Interviewer: The target is a bacterial DUF3467 domain-containing protein: MSTTTYFEENLYPPKYEDGKADKTKSPFTLDVAVSNFFGDSHQVYLRTTDENRKEITLHLTKEQAYSLAEALESAASYIGYDNT

The starting binder is a nanobody: QVQLVESGGGSVQAGGSLRLSCAASGRTDDIYAMAWFRQAPGKERENVAVISRSGDYIYYAESVKGRFTISRDNAKNTVYLQMNSLKPEDTAVYYCAAMVRVYRGSGIYTYLDYWGQGTQVTVSS

Where do they meet?

Designer: The binder's CDR3 lies along target strands bearing Glu8, Asp31, Arg47 and Arg53, while CDR1, CDR2 and the framework surround the target loop from Asn36 to Asp40. Numbering is sequential along each chain, with no antibody scheme. Nothing is measured in a lab: every structure and outcome is computed.

Interviewer: I can only afford swaps that improve binding. Does the first trial, Y59F, R101W and T110I, qualify?

Designer: It doesn't; predicted binding goes down. The swaps remove polar groups that hydrogen-bond to the target: from Tyr59 in CDR2 to the Asp40 backbone, and in CDR3 from Arg101 to Thr49 and nearby backbone, and from Thr110 to Glu8 and Asp31. The variant has no reliable pose, and no single swap can be blamed.

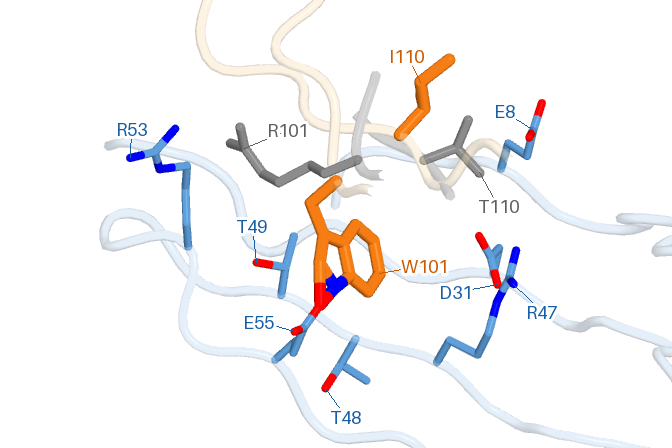
R101W and T110I near target Asp31, Arg47 and Arg53, with old side chains gray, new ones orange and target residues blue. Dashes in these pictures mark polar contacts in a single prediction; some don't hold up in repeat predictions, and the text doesn't count them.

Interviewer: What is the expected effect of D30M?

Designer: It is expected to diminish binding. Asp30 in CDR1 forms a salt bridge with target Arg53, which neutral methionine cannot do. Losing that pairing is the likely cause, though the new pose is uncertain. The starting design remains the current lead.

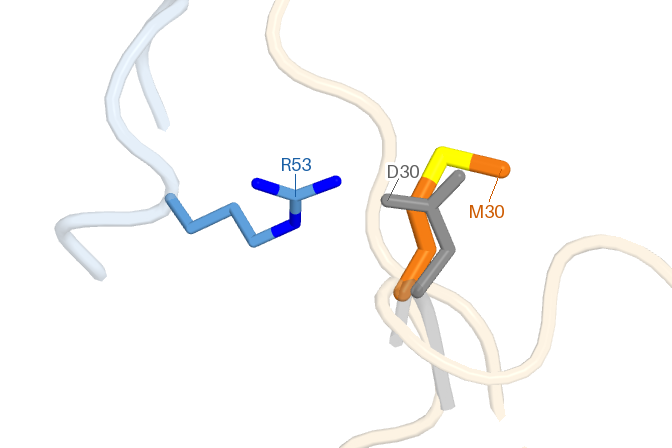
D30M laid onto the earlier pose, beside target Arg53.

Interviewer: Give a verdict on Y59W, R101W and I108V: tighter, looser or the same?

Designer: Tighter, by prediction, so this becomes the current lead. Trp59 trades a hydrogen bond for packing against target Gly39 and Asp40. Trp101 gives up bonds to target Thr49 and Glu51 but keeps the one to the Asp50 backbone, and rests against Glu51 and Arg53 without arginine's positive charge. That may relieve repulsion from target Arg53. Val108 in CDR3 still touches target Glu8. The credit belongs to the set.

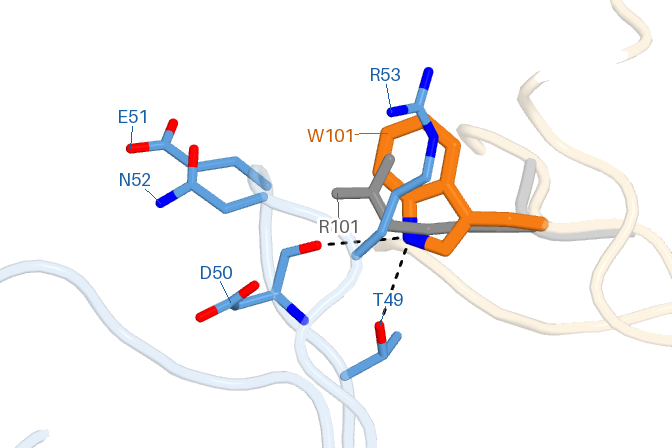
R101W with target Asp50, Glu51 and Arg53.

Interviewer: A colleague thinks Y32N, W59Y and M99E bind more poorly than the current lead. True?

Designer: Yes, predicted binding is far weaker, with no dependable pose. Tyr32 in CDR1 contacts target Phe38 and Glu55, and position 59 reverts to its smaller ring. Met99 in CDR3 lies against target Phe37 and Phe38, where burying glutamate's charge is plausibly costly, though that swap isn't isolated.

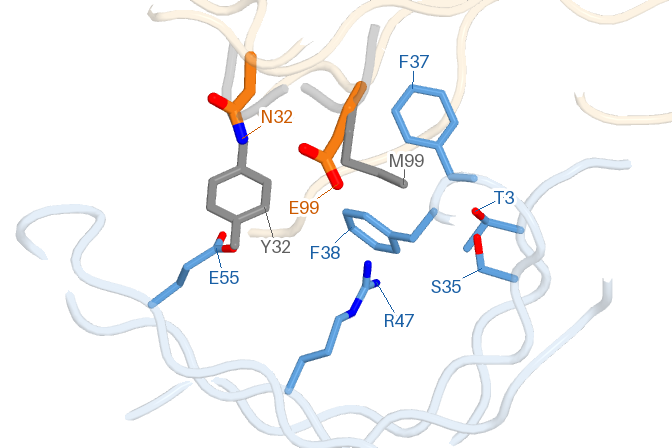
M99E and Y32N near target Phe37, Phe38 and Glu55.

Interviewer: Say what D29I, W59N and M99H do to the interaction.

Designer: They are predicted to loosen it greatly, leaving the pose unresolved. Asp29 in CDR1 only grazes target Arg53. Asparagine lacks Trp59's broad face, and histidine is more polar and rigid than Met99, so I suspect poorer packing around the target's phenylalanine loop.

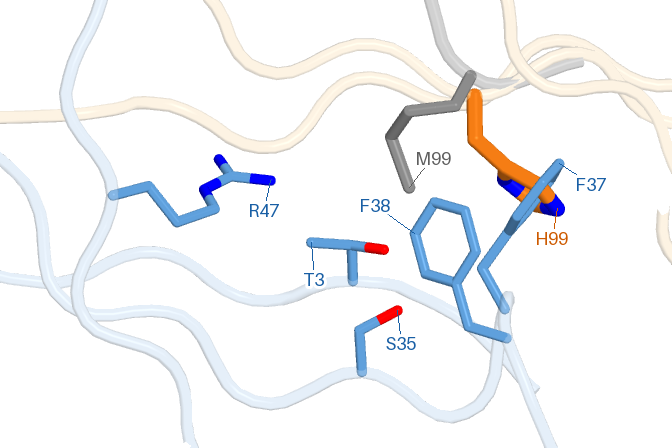
M99H laid onto the earlier pose, near target Phe37 and Phe38.

Interviewer: Do A97G, V108I and Y109F, all in CDR3, qualify as an improvement?

Designer: They do; predicted binding goes up, and this is now the current lead. Restored Ile108 reaches target Thr29 as well as Glu8. Phe109 keeps tyrosine's backbone bond to target Thr29 and its packing on Asp50 and Glu51, so the hydroxyl looks dispensable. Gly97, like alanine, hardly meets target Phe37, but the binder's Trp115 now packs there. Snugger packing may explain the joint gain.

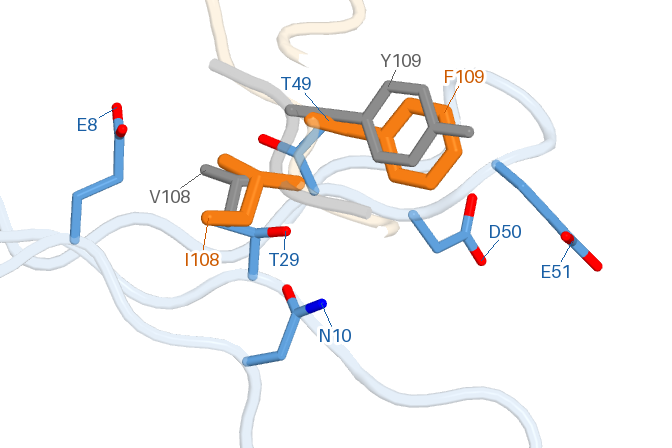
Y109F and V108I with target Glu8, Thr29, Asp50 and Glu51.

Interviewer: What should I expect from T110I alone?

Designer: Expect greatly diminished binding. In the current lead, Thr110 hydrogen-bonds to target Asp31 and Arg47. Isoleucine is similarly branched but has no hydroxyl, and no convincing pose emerges. I infer that these charged neighbours need a polar partner, which may also account for the first trial.

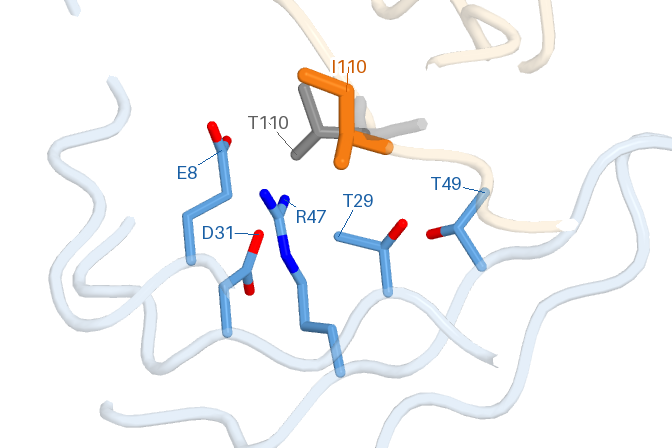
T110I laid onto the earlier pose, near target Asp31 and Arg47.

Interviewer: Your verdict on Y32M, W101S and Y111S?

Designer: Much looser, as modelled. Met32 only brushes target Glu55. Ser101 hydrogen-bonds to target Arg53, and Ser111 in CDR3 to Glu55, but the rings' packing on target Glu51, Arg53, Thr49 and Glu55 disappears. The binder's Gly107 also loses its backbone bond to target Asn10, and Ile108 leaves Glu8. The new bonds apparently cannot make up for the lost surface.

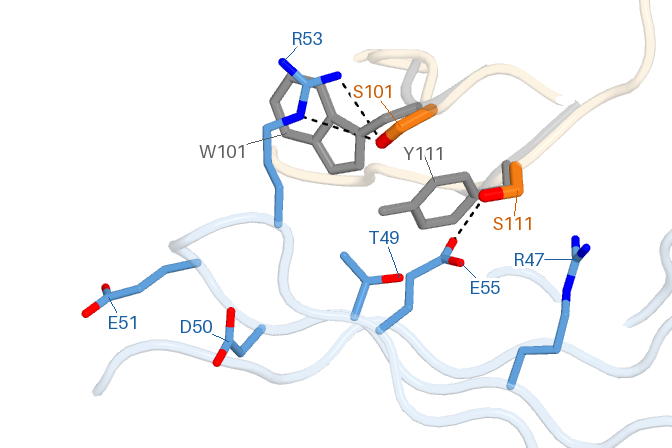
Y111S and W101S with target Thr49, Glu51, Arg53 and Glu55.

Interviewer: Is my colleague right that W101Y, G107Y and T110R weaken binding?

Designer: Yes, the prediction is far poorer and offers no trustworthy pose. Tyrosine shrinks the Trp101 ring that covers target Glu51 and Arg53, and adds bulk where Gly107 bonds to target Asn10. Arginine replaces Thr110's hydroxyl with a long, positive side chain near target Arg47. Any of these could contribute.

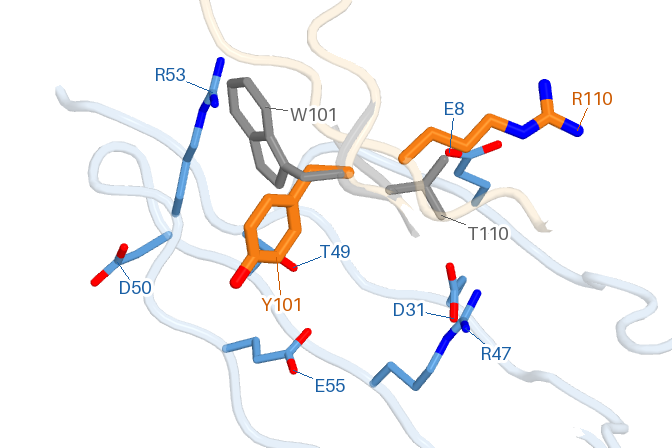
T110R and W101Y near target Asp31, Arg47, Asp50 and Arg53.

Interviewer: What do A33Y, S106N and D113L do?

Designer: They sharply loosen the predicted interaction, and the pose becomes uncertain. Ala33 in CDR1 sits against target Phe38, where tyrosine may not fit. In CDR3, Ser106 scarcely reaches target Asn10, but Asp113 hydrogen-bonds to target Ser2 and Thr3. Leucine's side chain cannot accept such bonds, so crowding and lost bonding are both candidates.

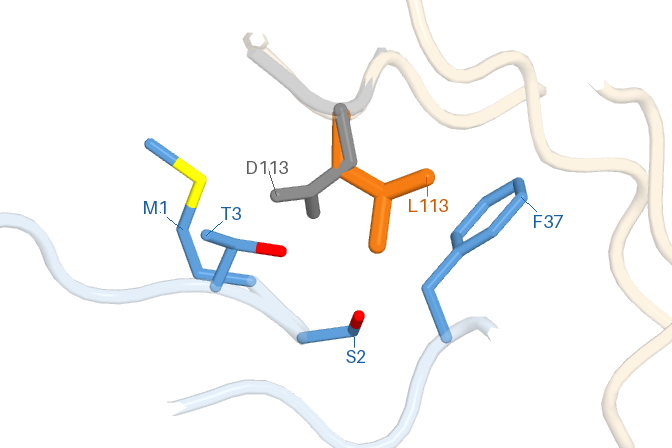
D113L laid onto the earlier pose, near target Ser2, Thr3 and Phe37.

Interviewer: Would A35Y, M99R and Y111L earn a place in my budget?

Designer: No; computed binding drops steeply, without a credible pose. The binder's Ala35 and Met99 both touch target Phe37, so the swaps bring bulk and charge to a hydrophobic contact. Leu111 lacks the ring that covers target Thr49 and Glu55 and the hydroxyl that can reach the Arg53 backbone. Their separate costs are unknown.

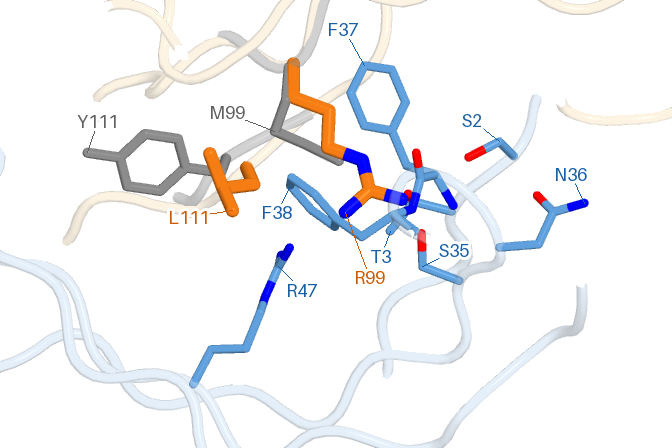
M99R and Y111L laid onto the earlier pose, near target Phe37, Phe38 and Arg47.

Interviewer: Briefly, what is the expected effect of A98L?

Designer: It is expected to diminish binding greatly. Ala98 in CDR3 makes only marginal contact with target Phe37, and the variant has no reliable pose, so contacts don't explain this. Leucine may disturb the base of the binder's loop.

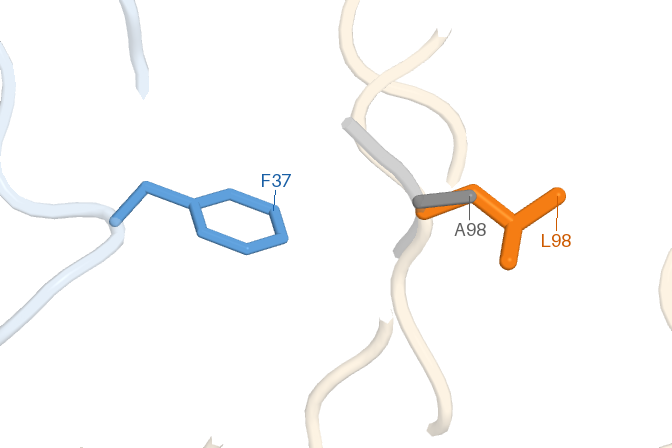
A98L with target Phe37.

Interviewer: Tighter, looser or the same with W59T, R104K and S106G?

Designer: Looser, in the prediction. In CDR3, Lys104 preserves the salt bridge to target Glu8, and position 106 stays peripheral. Thr59, however, abandons target Gly39 and Asp40 and just skims Phe38. The binder's Ala33 loses target Phe38, and its framework Asn47 loses bonds to the backbone of target Asn36 and Gly39. That pattern points toward W59T without proving it.

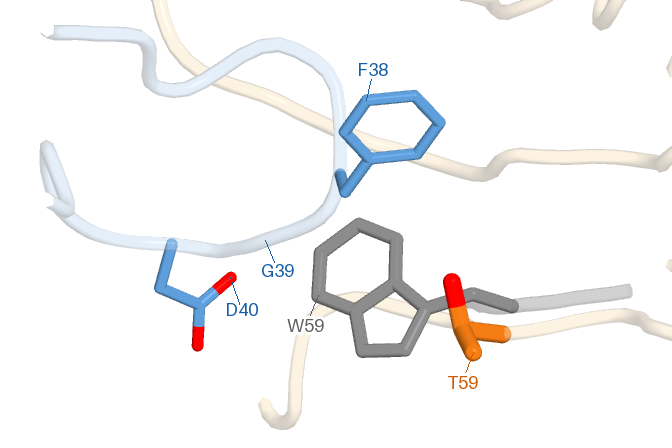
W59T with target Phe38, Gly39 and Asp40.

Interviewer: My colleague expects poorer binding from Y57A, G97I and Y111F. Do you agree?

Designer: Yes, far poorer by prediction, with no settled pose. Tyr57 in CDR2 bonds to the backbone of target Phe38, and Tyr111 to that of target Arg53; both lose their hydroxyls. Isoleucine at 97 may also crowd the base of CDR3. These effects can't be separated.

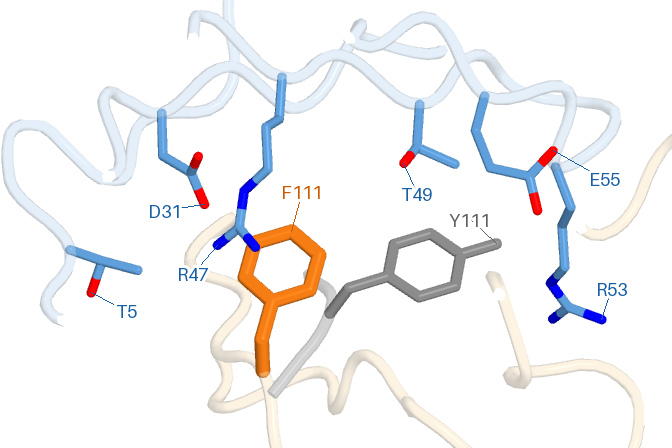
Y111F near target Arg47, Thr49, Arg53 and Glu55.

Interviewer: Say what Y32S does to the interaction.

Designer: It tightens the predicted interaction and joins the current lead. Tyr32 packs against target Phe38 and Glu55 and hydrogen-bonds to the latter, while serine is almost out of reach of Glu55. The contacts don't explain the gain; perhaps the smaller residue lets neighbours settle. Asparagine and methionine here came with other swaps, so those losses don't show a need for tyrosine.

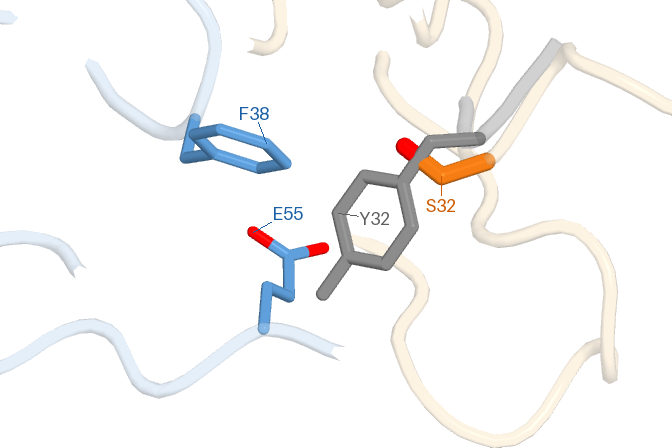
Y32S with target Phe38 and Glu55.

Interviewer: Do Y57F, T110Y and D113F qualify as an improvement?

Designer: They don't; predicted binding falls a long way, and no firm pose remains. Phe57 cannot bond to the backbone of target Phe38, nor can Phe113's side chain bond to target Ser2 and Thr3. Tyr110 has a hydroxyl, but probably holds it too far out to replace threonine between target Asp31 and Arg47. The blame can't be divided.

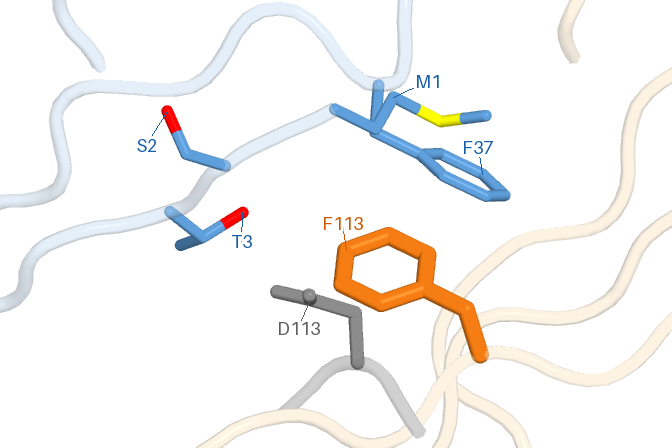
D113F near target Ser2, Thr3 and Phe37.

Interviewer: Which design is best overall?

Designer: The one carrying Y32S, Y59W, A97G, R101W and Y109F, predicted with a confident interface to bind far better than the start: QVQLVESGGGSVQAGGSLRLSCAASGRTDDISAMAWFRQAPGKERENVAVISRSGDYIWYAESVKGRFTISRDNAKNTVYLQMNSLKPEDTAVYYCGAMVWVYRGSGIFTYLDYWGQGTQVTVSS

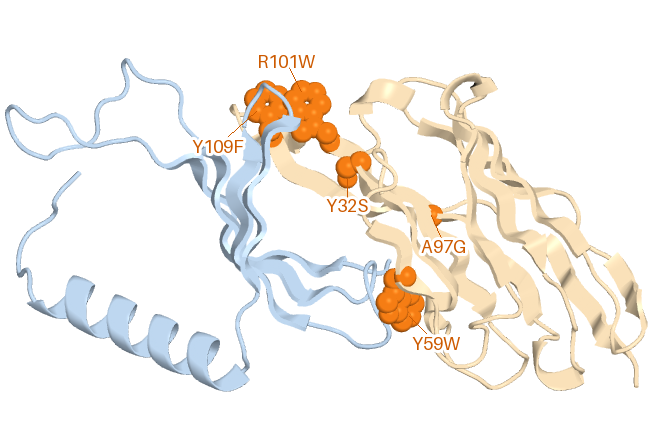
The final complex, with the target pale blue, the binder pale orange and side chains that differ from the start as orange spheres.

Interviewer: What does this target want from a binder?

Designer: The predictions favor hydrophobic packing around target Phe37 and Phe38, supplied by the binder's Ala33, Ala35, Phe37, Val50, Met99 and Trp115. Binder Asn47 and Tyr57 bond to that loop's backbone, and Trp59 covers its Gly39 and Asp40. Along the target strands, they favor rings at binder positions 101, 109 and 111, with backbone bonds from Gly107, Phe109 and Tyr111.

They also favor well-matched polar groups: binder Thr110 for target Asp31 and Arg47, Asp30 for target Arg53, Asp113 for target Ser2 and Thr3, and a positive residue at 104 for target Glu8.

Single swaps argue for serine over tyrosine at binder position 32, and against losing Asp30's charge, removing Thr110's hydroxyl or enlarging Ala98. More tentatively, combined swaps argue against charge at 99, bulk at 33, 35, 97 or 107, and small side chains at 59, 101 or 111.